Scientist: The surface this nanobody covers on a bacterial acylphosphatase takes in one side of a helix, nearby loops and the end of the chain.

The target is: MPSIKRIHLIIHGIVQGVNFRFSTRQKALSLGLKGWVRNKKDGSVEAVAEGSEEAISEFIKWCNIGPEMANVTKVQIKEVTASSMLGKFSIEF

The starting binder is: QVQLQESGGGLVQPGGSLTLSCAASGYTKGIYLMGWFRQAPGKENEGVAAIFTGDGYTTYADSVKGRFTISRDNAKDTVYLRMNSLKPEDTAIYYCASAQLLPDGKTEREYWGQGTQVTVSS

This is the structural model for those sequences.
């Protein structure tokens, strides 16, 4: 199996109400990533993604841009150790 | 605009069952996700379950896996939360939520209902 990396992201900017969660899921699925994305009360978007280092790298690049109507100003990223199994990339409330 | 109406809450004894429903009305085209979250007194909101309208994929909080089941009636824009083996810690106000992508394919809206009380006590 390829080397597996899990990251936690907090994405800031104009990122809610602009199709960010749906677009993130589509991108993550295309890269074969597991994890989830959700809106936070403070206006940011939170995600956890797990997969190959190459897929994670491409996912991070995409998150710094986002969908057309988003304006991403900052992405905080932290590599994390797995604490539970992740499923098919999903959107959570 | 989308309106969400929850129903099915009530008082039940430990080990009992309830089924919550949430009907979406108004301009419901583009709803791609529906689900439930709950808030117990003195606690933060907790996502409970969600279902994607496209592929029907479901997700659950670890605290309810194996006990709760989310399902959707595709014809009626209604989702259900079947709650089995209820415990006192499941006591909370349960809110329905939905996410909608507008026809421009770019604008997203989020809606939630007024909540329905579930109380599990002996």
């Amino acid at each position: 199996m390829p080397s597996i990396k899990r990251i936690h992201l907090i994405i800031h900017g104009i990122v809610q109400g602009v199709n960010f969660r749906f677009s993130t899921r589509q991108k993550a699925l295309s890269l074969g990533l597991k994890g989830w994305v959700r809106n936070k009360k403070d206006g940011s978007v939170e995600a956890v993604a797990e997969g190959s280092e190459e897929a994670i790298s491409e996912f991070i690049k995409w998150c710094n841009i986002g969908p057309e109507m988003a304006n991403v100003t900052k992405v905080q990223i932290k590599e994390v150790t797995a604490s539970s199994m992740l499923g098919k990339f999903s959107i959570e409330f | 605009q989308v309106q969400l109406q929850e129903s099915g809450g009530g008082l039940v004894q430990p080990g009992g069952s309830l089924t919550l429903s949430c009907a979406a009305s108004g301009y419901t085209k583009g709803i791609y996700l529906m689900g439930w979250f709950r808030q117990a007194p003195g606690k933060e909101n907790e996502g409970v379950a969600a279902i994607f309208t496209g592929d029907g994929y479901t997700t659950y909080a670890d605290s309810v896996k194996g006990r709760f089941t989310i399902s959707r009636d595709n014809a009626k824009d209604t989702v259900y939360l079947r709650m089995n083996s209820l415990k006192p810690e499941d006591t909370a106000i349960y809110y329905c939520a939905s996410a909608q992508l507008l026809p421009d394919g770019k604008t997203e809206r989020e809606y939630w209902g007024q909540g329905t009380q579930v109380t599990v006590s002996s």

How should I read the comparisons?

Colleague: All structures and binding outcomes here are computed predictions, with nothing measured. Each round compares a substitution with the reference, meaning the best design so far. Numbering is sequential along each chain, without an antibody scheme.

Scientist: Then predict the consequence of A99E, in the binder's CDR3, for target engagement.

Colleague: Probably weaker engagement. Ala99 only grazes the target's Arg21 and Phe93, and with glutamate the model finds no reliable binding arrangement. Despite the nearby arginine, there may be too little room for a longer, charged side chain.

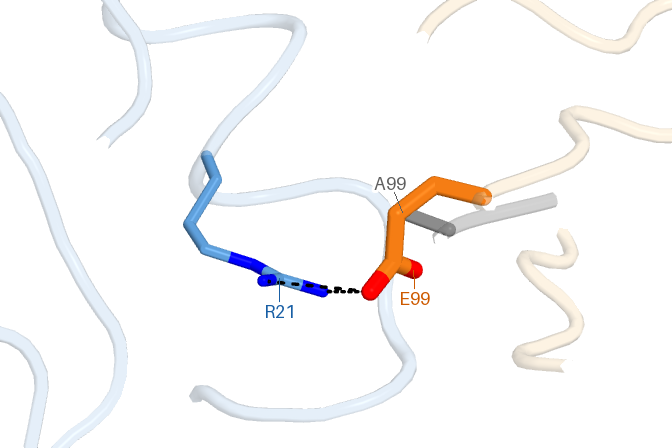
A99E beside target Arg21, with the old side chain gray, the new one orange and target residues blue. The close-ups each come from a single predicted structure, whose polar contacts are dashed; the text goes by what most predictions agree on, which may be fewer bonds.

Scientist: Might the Y32D variant, in CDR1, be expected to bind more poorly?

Colleague: Yes, poorer binding is expected. Tyr32 rests against the target's Phe22 and Ile91, whereas the aspartate variant cannot be placed with confidence. A small, charged group is presumably a poor replacement for a ring covering hydrophobic surface.

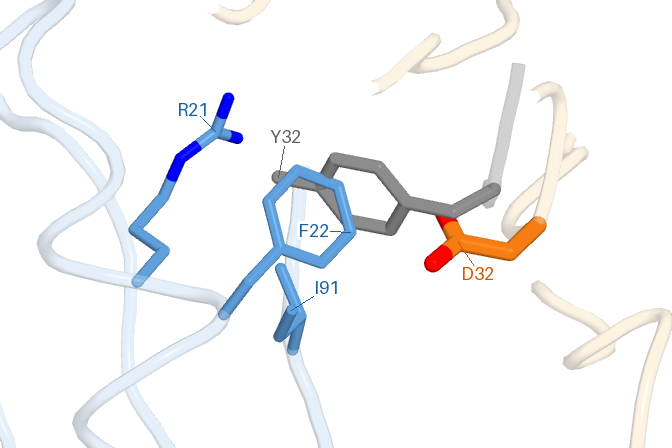
Y32D with target Arg21, Phe22 and Ile91.

Scientist: What's Y57Q, in CDR2, likely to do to binding?

Colleague: Likely enhance it greatly, so this becomes the reference. Like tyrosine, Gln57 lies against the target's Lys88 and hydrogen-bonds to its backbone. It also touches target Ser90 and hydrogen-bonds to Arg25 on the helix, suggesting that a flexible amide suits this polar patch. Elsewhere, binder Phe52 trades target Ser90 for Phe22, and binder Lys106 loses a backbone hydrogen bond to target Asn19.

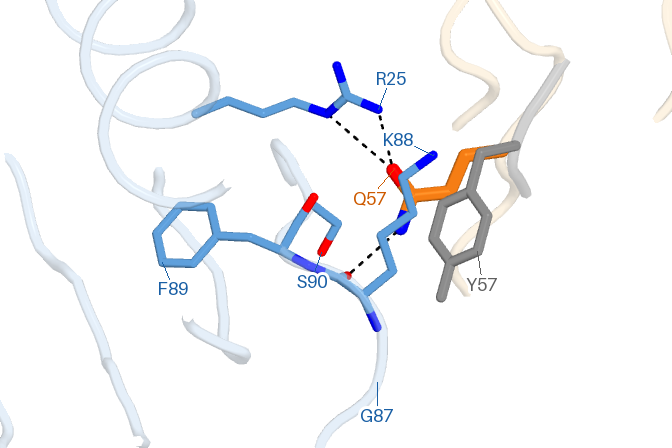
Y57Q with target Arg25, Lys88 and Ser90.

Scientist: With Gln57 in place, what do you predict for L33F in CDR1?

Colleague: Probably much weaker engagement. Leu33 sits against the target's Ile91 and Phe93, and no convincing complex emerges with phenylalanine. The ring is also hydrophobic, but may be too bulky here.

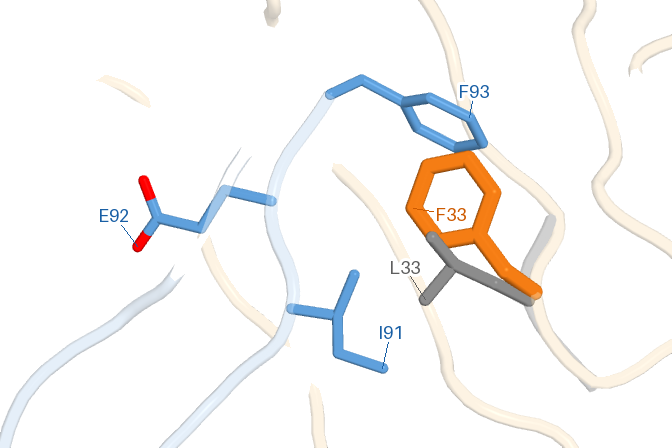
L33F overlaid on the reference pose, near target Ile91, Glu92 and Phe93.

Scientist: Might L33I, at the same position, bind more poorly?

Colleague: Yes, far poorer binding is expected. Isoleucine still meets the target's Ile91 and Phe93. Binder Leu101 even gains contact with target Phe22, and binder Glu108 a hydrogen bond to target Asn19's backbone. The contacts don't explain the loss, though both substitutions suggest that leucine's particular shape matters.

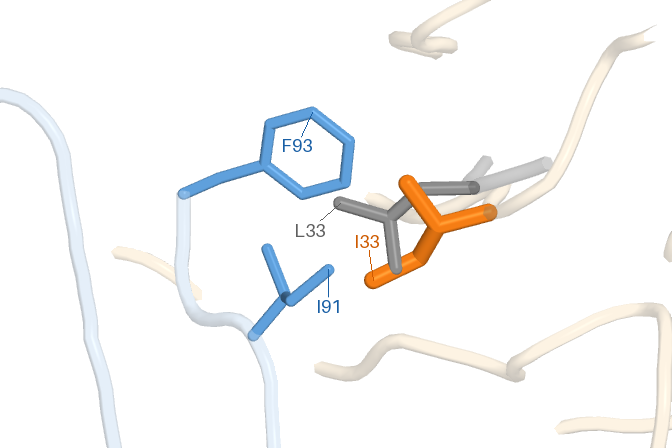
L33I with target Ile91 and Phe93.

Scientist: What's F52D, in CDR2, likely to do?

Colleague: Likely diminish binding. Phe52 lies against the target's Phe22, Arg25 and Ile91, while aspartate makes only a salt bridge to Arg25. Binder Lys106 regains its backbone bond to target Asn19, but in this design the gains apparently fall short of replacing the ring's packing.

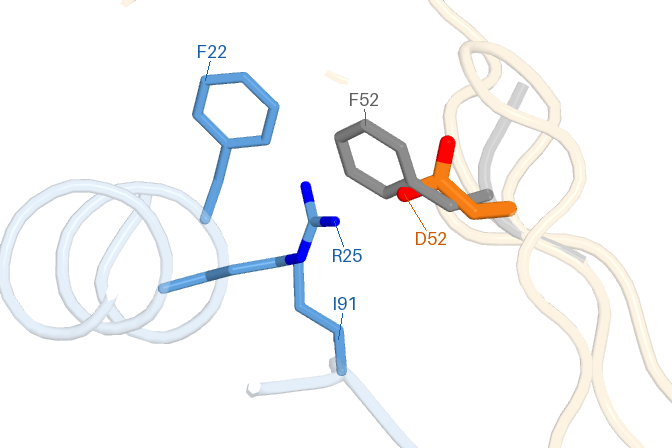
F52D with target Phe22, Arg25 and Ile91.

Scientist: Predict the consequence of D55N, also in CDR2.

Colleague: Probably much weaker engagement. Asp55 forms salt bridges with the target's Arg25 and Lys88, and the asparagine variant has no dependable placement. Asparagine is nearly the same size but neutral, which points to the charge as the important feature.

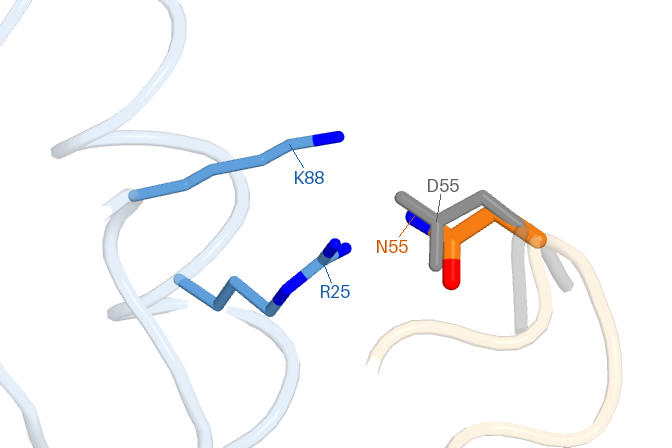
D55N overlaid on the reference pose, near target Arg25 and Lys88.

Scientist: Would you expect D55Y to bind more poorly than the reference?

Colleague: Yes, it should bind far more poorly, and again the model cannot settle on a complex. Tyrosine adds bulk and lacks the charge for either salt bridge, consistent with those two basic target residues favoring an acidic partner.

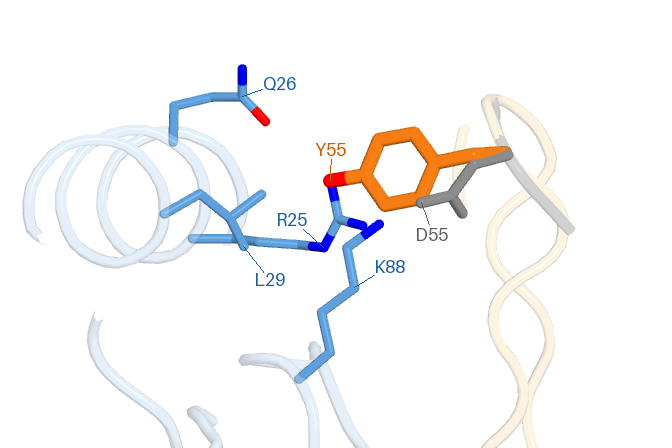
D55Y overlaid on the reference pose, near target Arg25, Gln26, Leu29 and Lys88.

Scientist: Over in CDR3, what's E108Y likely to do to binding?

Colleague: Likely diminish it sharply. Glu108 lies against the target's Gly17, shares a backbone hydrogen bond with it, and forms a salt bridge with target Arg21. The tyrosine variant has no trustworthy pose. Lost charge, a large ring beside the target loop, or both could be responsible.

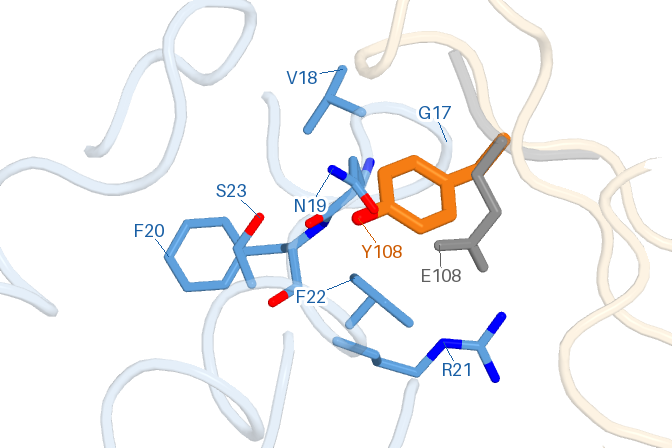
E108Y overlaid on the reference pose, with target residues Gly17 through Ser23.

Scientist: And your prediction for E108D?

Colleague: Probably stronger engagement, and it joins Y57Q in the reference. Asp108 keeps the contacts with the target's Gly17 and Arg21, and adds packing against Asn19 and hydrogen bonds to the backbone of Val18 and Asn19. Being one carbon shorter seems to put the carboxylate where that loop's backbone amides can donate to it.

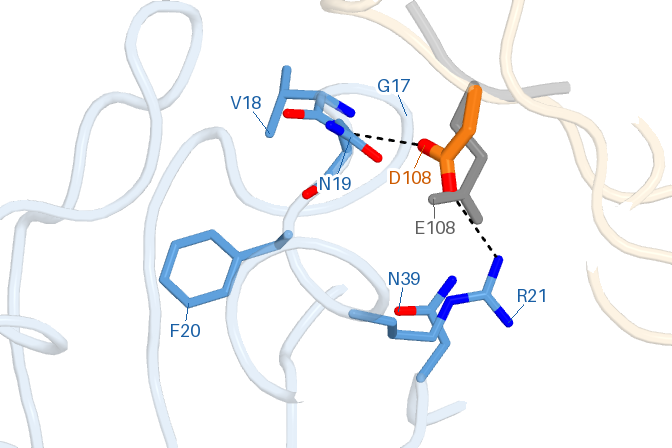
E108D with target residues Gly17 through Arg21, and Asn39.

Scientist: Might T107N, next door, be expected to bind more poorly?

Colleague: No; predicted binding is similar, and the reference keeps threonine. Thr107 skims the target's Gly17, Val18 and Asn19, while asparagine skims Gly17, Val18 and Met69. Binder Phe37 gains contact with target Phe93, to no evident benefit. Neither side chain at 107 seems to contribute much.

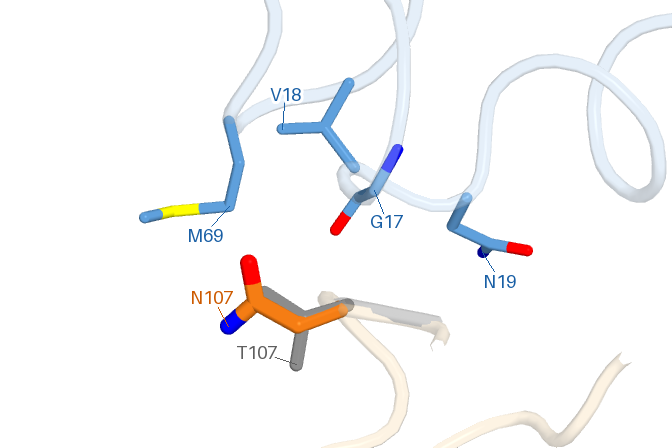
T107N with target Gly17, Val18, Asn19 and Met69.

Scientist: What's E110D, further along CDR3, likely to do?

Colleague: Likely enhance binding, so it is carried forward too. Both glutamate and aspartate form a salt bridge with the target's Arg21, so the contacts alone don't account for the gain. Possibly the shorter side chain gives up less freedom in making the same pairing.

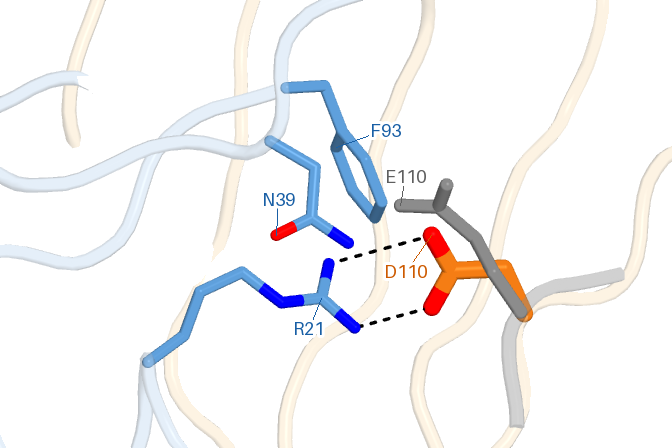
E110D with target Arg21, Asn39 and Phe93.

Scientist: Predict the consequence of Q57Y, which puts the original tyrosine into this reference.

Colleague: Probably weaker engagement, so Gln57 stays. Tyrosine retains the contacts with the target's Lys88 but loses those with Arg25 and Ser90. Binder Phe52 switches from target Phe22 back to Ser90, and binder Thr59 loses touch with target Glu92. Glutamine's modelled advantage therefore survives the CDR3 changes.

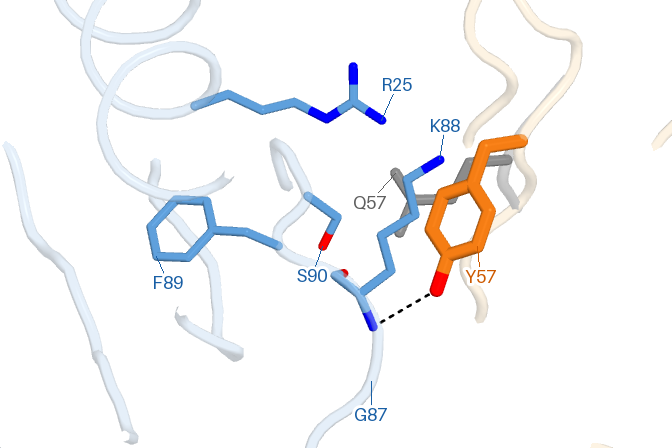
Q57Y with target Arg25, Lys88 and Ser90.

Scientist: Might F52D bind more poorly when made in the current reference?

Colleague: No; this time predicted binding is about the same, and Phe52 is kept. As before, packing against the target's Phe22, Arg25 and Ile91 gives way to a salt bridge with Arg25. Those contacts don't explain why the two rounds differ. Perhaps the binder depends less on the ring once it has Asp108 and Asp110.

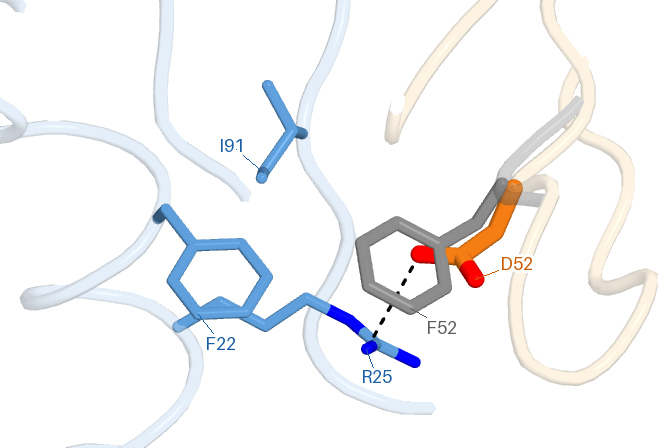
F52D in this round, with target Phe22, Arg25 and Ile91.

Scientist: What's A99P, in CDR3, likely to do to binding?

Colleague: Likely diminish it greatly. Proline brushes the target's Arg21 and Phe93 just as alanine does, while binder Phe52 exchanges target Phe22 for Ser90. That seems too little to explain so large a drop. Proline restricts the backbone and removes an amide hydrogen, so it may disturb the base of CDR3.

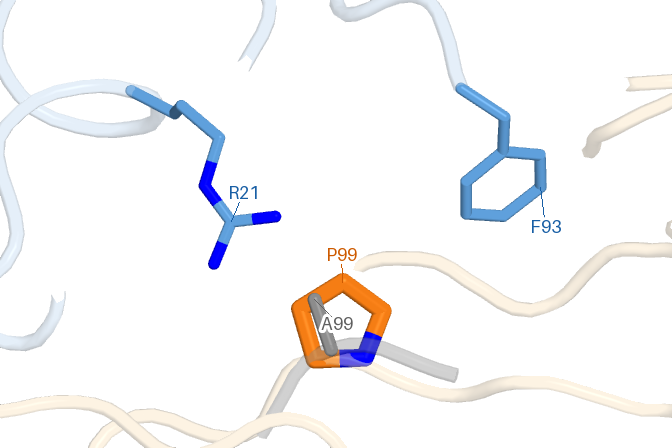
A99P with target Arg21 and Phe93.

Scientist: How would K106H, in the same loop, affect engagement?

Colleague: It is predicted to weaken it severely. Lys106 lies along the target's Glu68 and Met69 and forms a salt bridge with Glu68. With histidine, the binder's placement becomes uncertain. Being shorter and mostly neutral, histidine probably supplies neither the reach nor the charge.

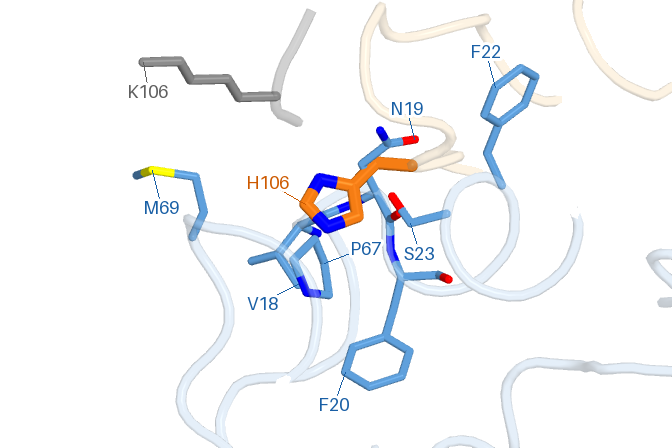
K106H overlaid on the reference pose, with target residues including Asn19, Pro67 and Met69.

Scientist: Might the G35F variant, in CDR1, be expected to bind more poorly?

Colleague: Yes, much poorer binding is expected. Gly35 hardly reaches the target's Phe93, whereas phenylalanine sits against it, so the added contact doesn't explain the result. A ring where there was no side chain may crowd the binder's own residues or the space that target Phe93 occupies.

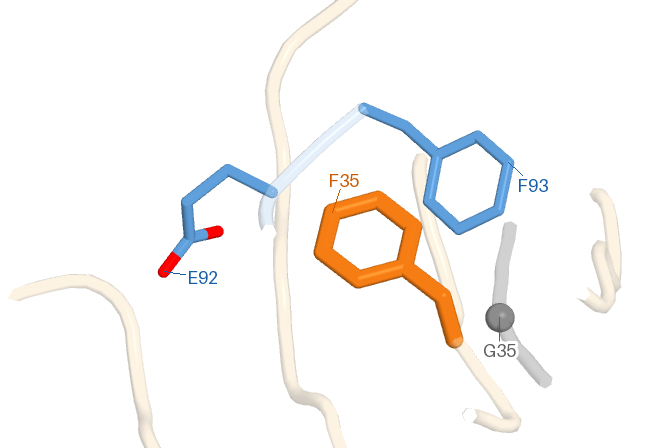
G35F with target Glu92 and Phe93.

Scientist: Which design comes out best overall?

Colleague: Y57Q+E108D+E110D, which has a confidently modelled interface and is predicted to bind far better than the start.

Its sequence is: QVQLQESGGGLVQPGGSLTLSCAASGYTKGIYLMGWFRQAPGKENEGVAAIFTGDGQTTYADSVKGRFTISRDNAKDTVYLRMNSLKPEDTAIYYCASAQLLPDGKTDRDYWGQGTQVTVSS

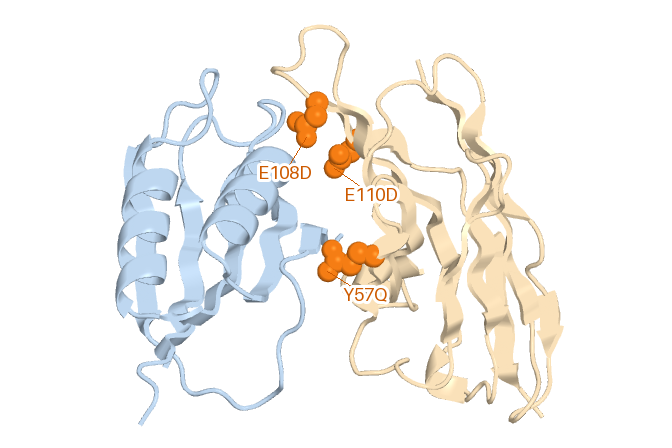
The whole final complex, with the target pale blue, the binder pale orange and the side chains of Y57Q+E108D+E110D as orange spheres.

Scientist: So what does this target want from a binder?

Colleague: The predictions favor matched charges around a closely fitted hydrophobic patch. Short acids suit the target's basic residues: binder Asp55 pairs with Arg25 and Lys88, while binder Asp108 and Asp110 pair with Arg21, and Asp108 also bonds to the neighboring loop's backbone. Binder Lys106 offers a long, positive side chain to target Glu68, and binder Gln57 links target Arg25 and Lys88 through hydrogen bonds.

Over the target's Phe22, Ile91 and Phe93, the predictions favor the binder's aromatic Tyr32 and specifically leucine at 33. Binder Phe52 covers part of that patch too, though aspartate does about as well there in the final design. They argue against removing the charge at binder positions 55, 106 or 108, putting an acid at 32, adding a ring at 33 or 35, or replacing the small Ala99 with glutamate or proline. Extra contacts alone do not ensure better predicted binding.